Scientist: This site on a YcfA family protein mixes oily side chains with charged and polar ones. A binder has to cover the first kind without stranding the second away from water. How does a 71-residue minibinder manage that?

The target sequence is: MSEKMPVVSGKTLIRFLESIGYEVARQRGSHVRLVKSTMAGNHKITIPNHNPVAKGTLSDILSKVSLWCQIDKQHLAARLKEF

The starting binder is: DPDSEAEPSLEERISNTIAQIMAIIYYMTKAIIEAQTAGGEGRRRLIKRIRDNYNRFFRNTKKLKRLLAQL

A model of the two together, with the target as the first chain:
């Protein structure tokens, strides 16, 4: 169930996270720092800008976004797949 | 070369883990407060959310302990 991660590039993942309120703060090599203000504080997360993003890495990213944005992880994965 | 740094420092990893623990506490506290006035089915869902966040809290405090040991 929780391992149904889409295959996406880092660029697609970054654009998806921007669409839900994240902003690019800086880029260091192949890694991009995103930040979002949330009710629980500022969420800082680093995205490997690889093609594709490893499924384990994507799963971990979406788990953190799920907590900070209060959006079900499965819903995030489904929205990302259709993005 | 500032653009060649790909990984967060130990200090940054510690800071991020603390921020995550604070977010877990925030949402767990909110769910506890809401559960005080929730009815049957709604209350049961909130209690499950509280327990899930406690498990997240436990994992993140263990992670924080491991990171602090590296200082």
């Amino acid at each position: 169930m929780s391992e149904k991660m889409p295959v996406v590039s880092g660029k697609t993942l970054i654009r998806f996270l921007e669409s839900i309120g994240y902003e690019v703060a800086r880029q260091r090599g192949s890694h991009v720092r995103l930040v979002k203000s949330t009710m629980a504080g500022n969420h800082k997360i680093t995205i490997p800008n690889h093609n594709p993003v490893a499924k384990g890495t994507l799963s971990d990213i979406l788990s953190k976004v799920s907590l900070w944005c209060q959006i079900d992880k499965q819903h995030l994965a489904a929205r990302l797949k259709e993005f | 070369d500032p653009d060649s740094e790909a990984e967060p420092s130990l200090e940054e990893r510690i800071s991020n883990t603390i921020a995550q623990i604070m977010a877990i506490i925030y949402y767990m506290t909110k769910a506890i407060i809401e559960a005080q006035t929730a009815g049957g089915e709604g209350r049961r869902r909130l209690i499950k959310r509280i327990r899930d966040n406690y498990n997240r809290f436990f994992r993140n405090t263990k992670k924080l302990k491991r990171l602090l040991a590296q200082l």

Colleague: We can compare each variant with the parent sequence, the best design so far, which changes only when a round improves on it. Every structure and outcome here is a computed view of the interface, and none is a laboratory measurement.

Scientist: Binder Pro2, in the opening loop, has no lasting contact with the target. Does Pro2 to Gln do anything to binding at all?

Colleague: Not really, it's predicted to be neutral. Gln2 finds no partner either. Binder Tyr27 gains a hydrogen bond to the backbone of target Trp68, with no evident benefit.

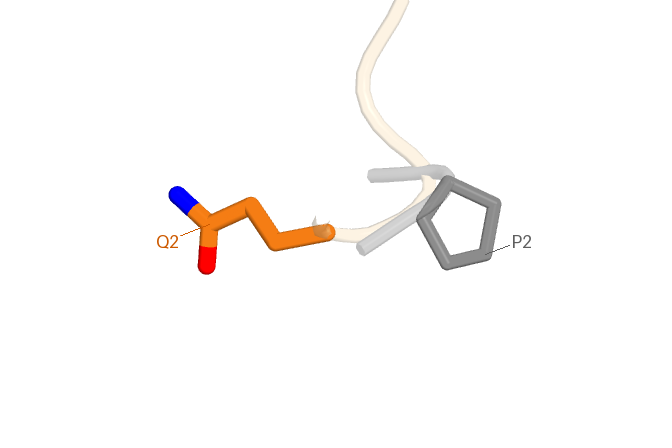
Pro2 to Gln, with the old side chain gray and the new one orange; target residues, blue in the close-ups, are too distant to appear here. Here and below, any dashes link polar atoms that lie close in one sampled model; the discussion ignores those that don't recur across predictions.

Scientist: Ala19, in the binder's first helix, rests against target Trp68. Does Ala19 to Leu leave binding unchanged?

Colleague: Yes, essentially unchanged in the prediction. Leu19 meets the same ring, and binder Arg56 adds a hydrogen bond to target Ser66. Alanine may already supply the useful nonpolar contact here.

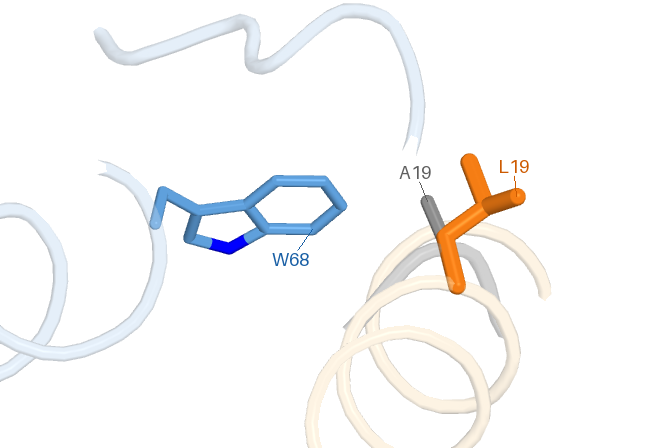
Ala19 to Leu, beside target Trp68.

Scientist: Binder Asp3, in the loop, grazes target Arg28 and Gly29. With Asp3 to Leu, would the complex be more or less stable?

Colleague: About equally stable, as modelled. Leu3 holds no contact. Binder Tyr27 gains its hydrogen bond to the target's Trp68 backbone, while binder Gln20 loses one to that residue.

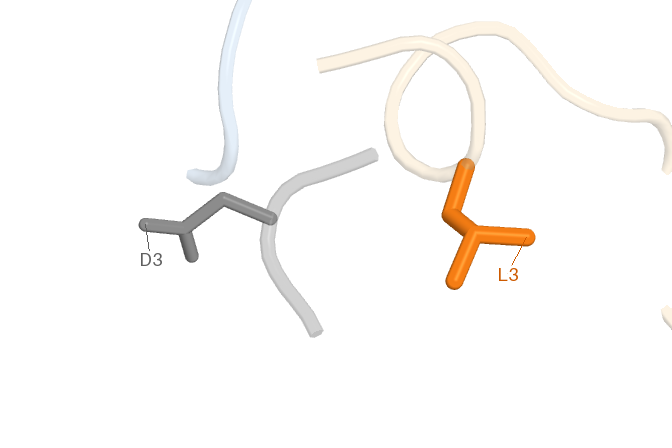
Asp3 to Leu, with no target residue near enough to draw.

Scientist: What verdict would you give Asp3 to Tyr, replacing that same light contact with a ring?

Colleague: Neutral; predicted binding is flat. Tyr3 only brushes target Ser30. The Tyr27 hydrogen bond appears again, and binder Ala6 loses contact with target His31. The ring seems to find no surface to settle on.

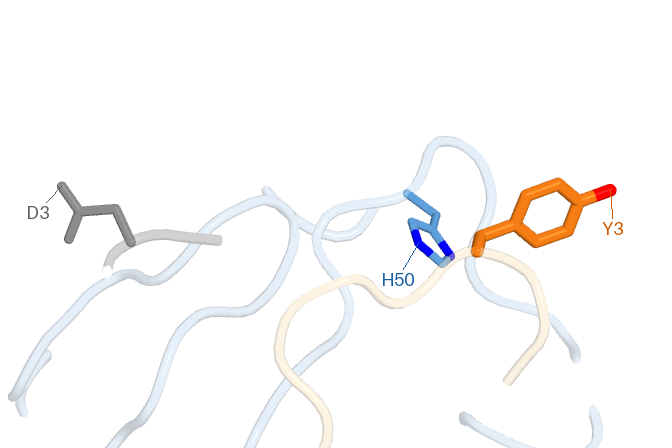
Asp3 to Tyr, shown with target His50.

Scientist: Ile24, in the binder's first helix, sits against target Leu67. Does Ile24 to Gln affect binding?

Colleague: Yes, it's predicted to weaken it greatly. No reliable bound arrangement emerges, so I can't describe new contacts. A plausible reason is that a polar amide pressed against leucine gives up water and receives no hydrogen bond in return.

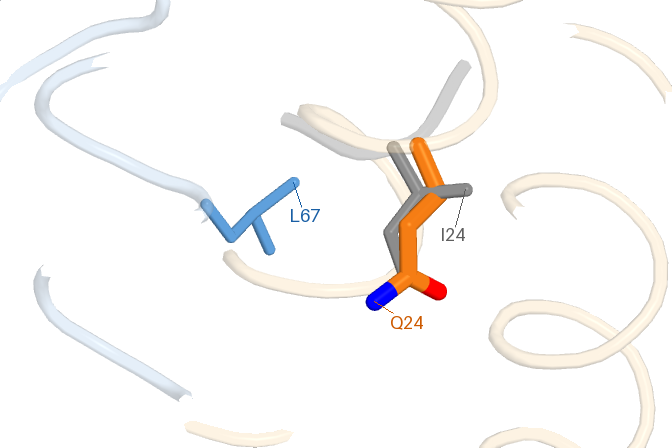
Ile24 to Gln, shown with target Leu67.

Scientist: Back at binder Asp3, skimming target Arg28 and Gly29, does Asp3 to Ser leave binding as it is?

Colleague: Yes, computed binding is about the same. Ser3 has no steady partner. The hydrogen bonds from binder Tyr27 to target Trp68 and binder Arg56 to target Ser66 both appear, without changing the outcome.

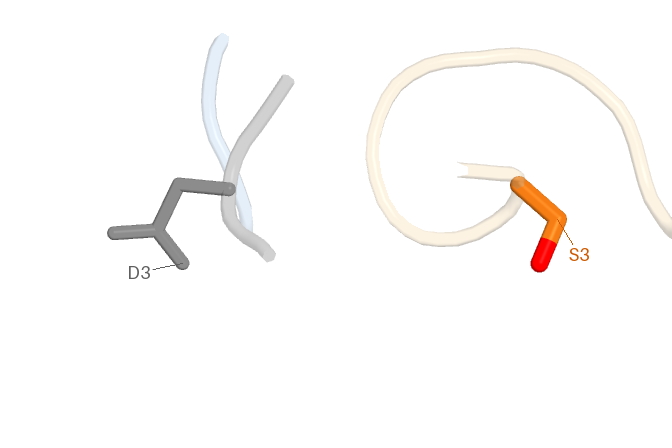
Asp3 to Ser, with no target residue in drawing range.

Scientist: Asp3 to Glu keeps the charge near target Arg28 and lengthens its reach. More stable or less?

Colleague: The expected stability hardly moves. Glu3 forms no lasting contact. Since oily, aromatic, small polar and acidic replacements all fare alike, this position probably contributes little.

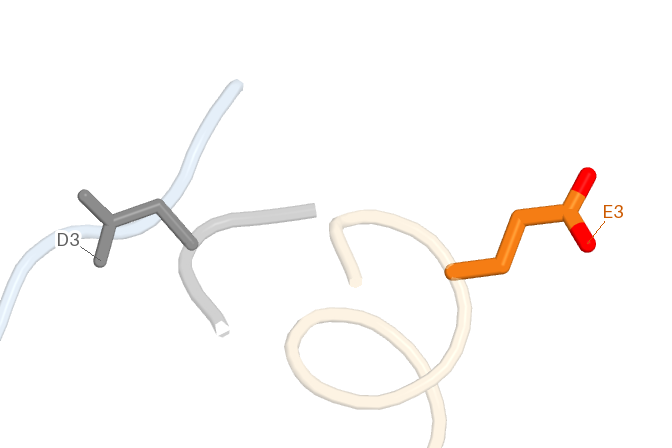
Asp3 to Glu, with no target residue close enough to show.

Scientist: Tyr27, in the binder's first helix, lies against target Ala40 and Gln70. What's your verdict on Tyr27 to Val?

Colleague: Unfavourable; predicted binding goes down. Val27 contacts target Leu67 and Gln70 but no longer Ala40. A short, branched side chain probably can't span the surface that the ring covers, so Tyr27 stays.

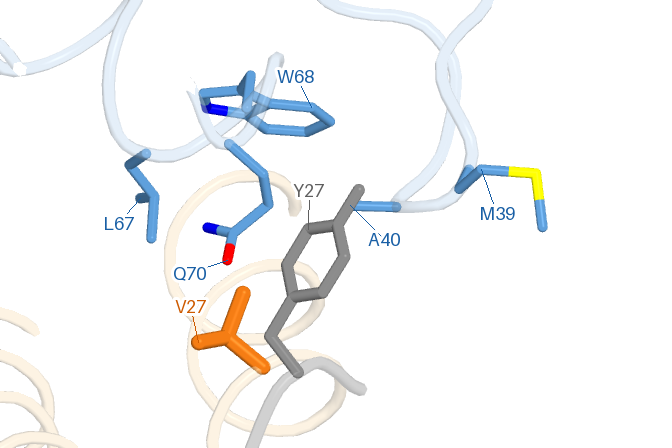
Tyr27 to Val, among target Met39, Ala40, Leu67, Trp68 and Gln70.

Scientist: Glu5, in the binder's loop, just reaches target Arg28. Does Glu5 to Ile make any difference?

Colleague: Not really, according to the prediction. Ile5 grazes target Arg28, His31 and Thr46. Binder Ala6 gains a backbone hydrogen bond with target His31, while binder Gln20 loses its bond to target Trp68. These small changes may offset each other.

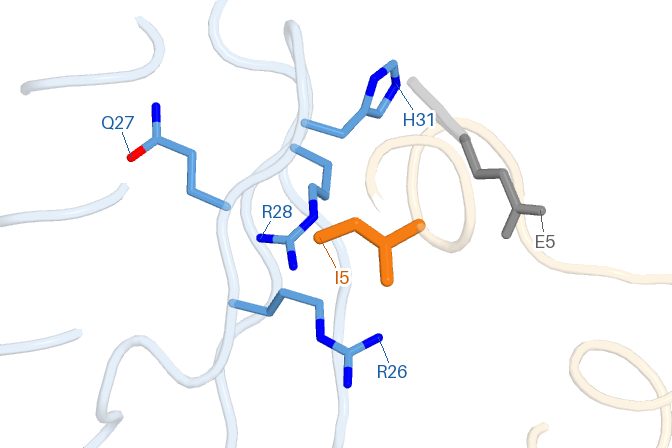
Glu5 to Ile, with target Arg26, Gln27, Arg28 and His31.

Scientist: Binder Pro2 still has no regular partner. Does Pro2 to Met leave binding unchanged?

Colleague: Yes, as modelled. Met2 is similarly unengaged. At target Trp68, binder Gln20 trades its hydrogen bond for close contact, and binder Tyr27 bonds to the backbone. The parent sequence remains the starting one.

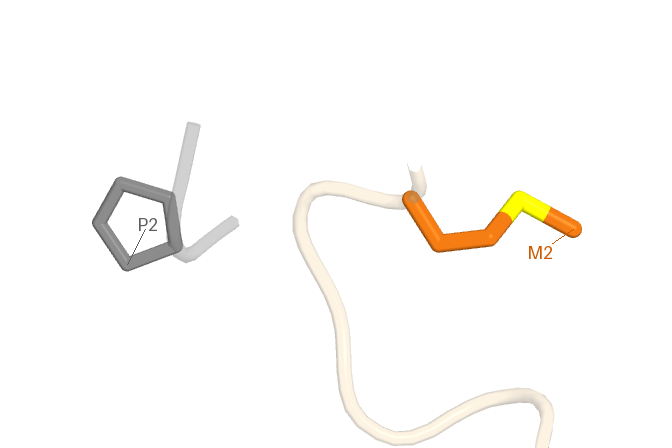
Pro2 to Met, with no target residue near enough to appear.

Scientist: Now take Pro2 to Trp together with Ala23 to Trp. The proline is unengaged, while Ala23, in the binder's first helix, touches target Trp68. Would the complex be more or less stable?

Colleague: Far less stable, by prediction, and the binder has no dependable placement. I suspect Trp23 crowds target Trp68 where a methyl group fits, since other substitutions at position 2 are tolerated. But this round doesn't separate the two.

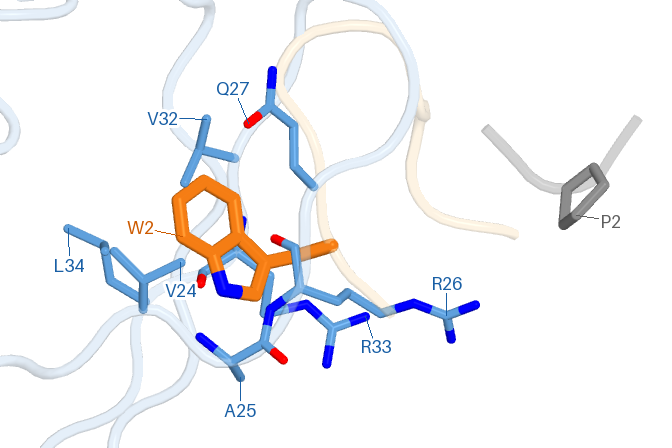
Pro2 to Trp, with target residues including Arg26, Gln27 and Arg33.

Scientist: Gln20, in the binder's first helix, leans on target Leu67 and hydrogen bonds to target Trp68. How would you judge Gln20 to Asp?

Colleague: Very favourable; predicted binding rises sharply. Asp20 keeps both interactions and adds a salt bridge to target Lys64. Binder Ala23 now also meets Leu67, and binder Tyr27 bonds to the Trp68 backbone. The carboxylate probably suits this spot because it can accept a hydrogen bond while pairing with a positive charge. Asp20 enters the parent sequence.

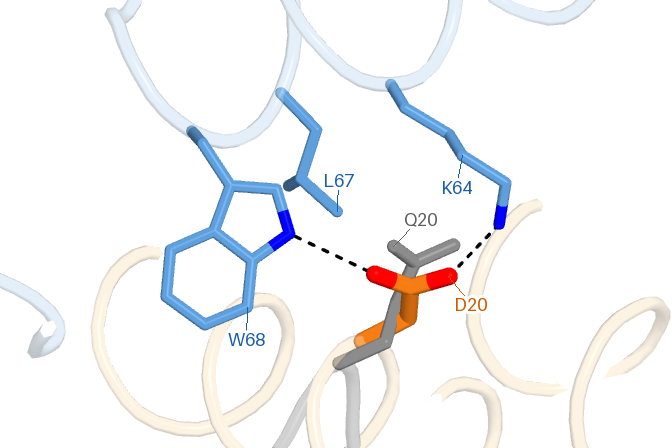
Gln20 to Asp, with target Lys64, Leu67 and Trp68.

Scientist: Arg56, in the binder's second helix, lies along target Leu67. Does Arg56 to Trp do anything to binding?

Colleague: Not really, it's computed as neutral. Trp56 covers target Ser63 and Leu67, and binder Tyr27 also reaches Leu67. The extra contact brings no clear gain, so Arg56 stays.

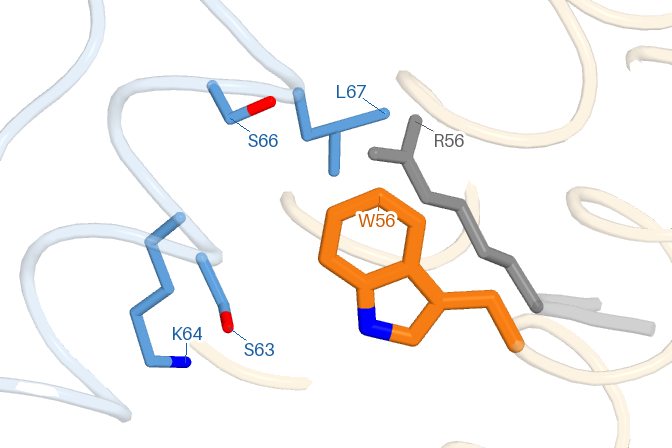
Arg56 to Trp, with target Ser63, Lys64, Ser66 and Leu67.

Scientist: Consider Asp20 to Ile plus Arg56 to Phe. Asp20 engages target Lys64, Leu67 and Trp68, and Arg56 touches Leu67. Does the pair leave binding unchanged?

Colleague: No, predicted binding falls steeply. Ile20 only skims those residues, with the salt bridge and hydrogen bond gone, while Phe56 rests on target Ser63, Lys64 and Leu67. Losing aspartate is the likelier cause, since position 56 tolerates another aromatic residue, but neither substitution is isolated. Neither is kept.

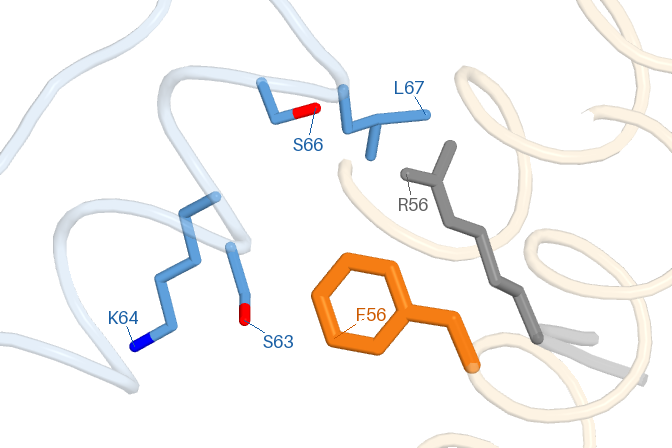
Arg56 to Phe, with target Ser63, Lys64, Ser66 and Leu67.

Scientist: If Ile24 to Ala went into the binder, where isoleucine contacts target Leu67, would the complex be more or less stable?

Colleague: More stable, in the prediction. Ala24 hardly reaches Leu67, but in the second helix, binder Asn53 gains a hydrogen bond to target Gln70, and binder Arg56 gains one to the backbone of target Ser66. Less bulk may let that helix settle against the target. A tight, nonpolar spot would also fit glutamine's poor showing. Ala24 joins Asp20 in the parent sequence.

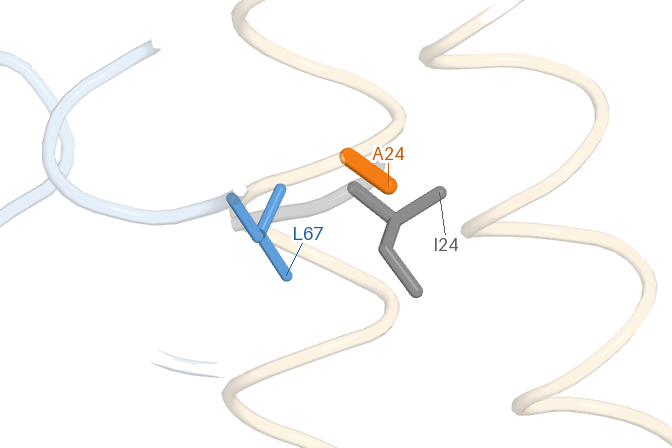
Ile24 to Ala, beside target Leu67.

Scientist: Binder loop residues Glu7 and Pro8 have no persistent target contacts. What verdict would you give Glu7 to Gly with Pro8 to Leu?

Colleague: Favourable; modelled binding goes up. Gly7 has no steady partner and Leu8 merely brushes target Thr46. However, binder Ser4 now nestles against target Asp60 with backbone and side-chain hydrogen bonds, while binder Ala6 leaves target His31. Adding glycine and removing proline may free the loop to rearrange. Neither can take the credit alone, and both are carried forward.

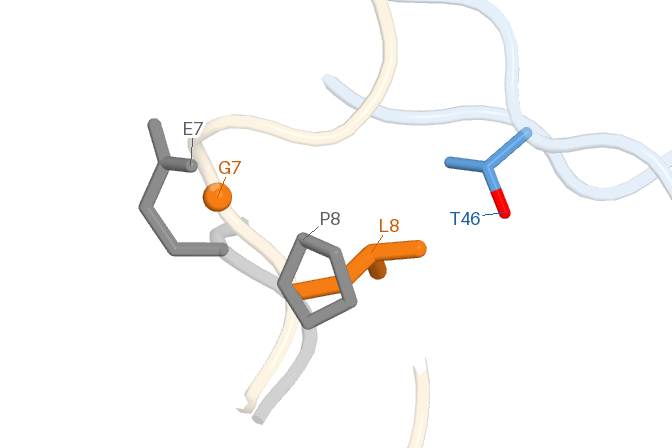
Glu7 to Gly and Pro8 to Leu, with target Thr46.

Scientist: Binder Arg56 now hydrogen bonds to the side chain and backbone of target Ser66, besides touching Leu67. Does Arg56 to Ala change binding at all?

Colleague: Not really, it's predicted to be neutral. Ala56 retains the Leu67 contact and loses the hydrogen bonds. Perhaps those bonds only just repay the cost of displacing water and restraining a flexible arginine. The parent sequence keeps Arg56.

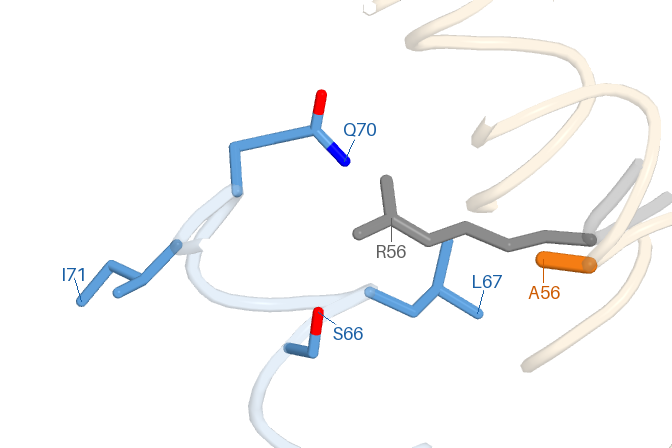
Arg56 to Ala, with target Ser66, Leu67, Gln70 and Ile71.

Scientist: Which design comes out best overall?

Colleague: The one carrying Glu7 to Gly, Pro8 to Leu, Gln20 to Asp and Ile24 to Ala. It's predicted to bind far better than the start, and its interface is modelled with confidence.

Its sequence is: DPDSEAGLSLEERISNTIADIMAAIYYMTKAIIEAQTAGGEGRRRLIKRIRDNYNRFFRNTKKLKRLLAQL

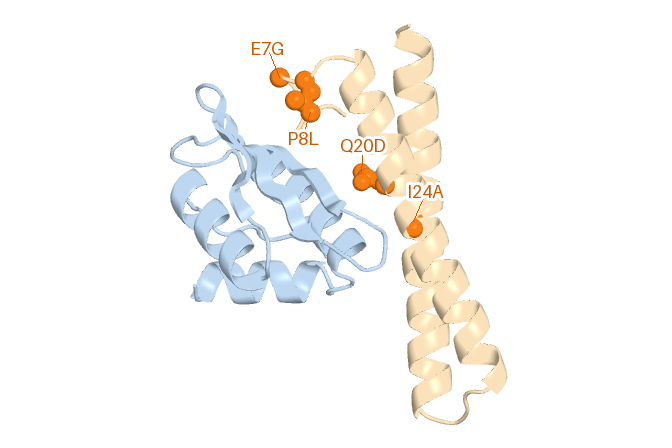
The whole final complex, with the target pale blue, the binder pale orange and the side chains that differ from the start as orange spheres.

Scientist: So what does this target want from a binder?

Colleague: The predictions favour a helix fitted closely around target Leu67 and Trp68. Binder position 20 does best with aspartate, which pairs with target Lys64 and hydrogen bonds to Trp68. Position 24 prefers alanine to isoleucine. Alanine also suits position 23, though the evidence comes from a paired substitution, and position 19 accepts alanine or leucine. Position 27 favours tyrosine's broad ring, which joins binder Tyr26 over target Met39 and Ala40.

Around that core, they favour Gly7 and Leu8 together, in a loop where binder Ser4 meets target Asp60 and binder Glu5 pairs with target Lys64. On the second helix, binder Asn53 bonds to target Gln70 and binder Lys48 pairs with target Asp72, though no round tests either contact directly. Binder positions 2, 3 and 56 appear tolerant.

Scientist: And what should a designer avoid?

Colleague: The predictions argue against glutamine at binder position 24, against shrinking Tyr27 to valine, and probably against a bulky residue at 23 or an oily one at 20. They also give little reason to add size for its own sake, since larger side chains at 19 and 56 bring no expected gain in binding.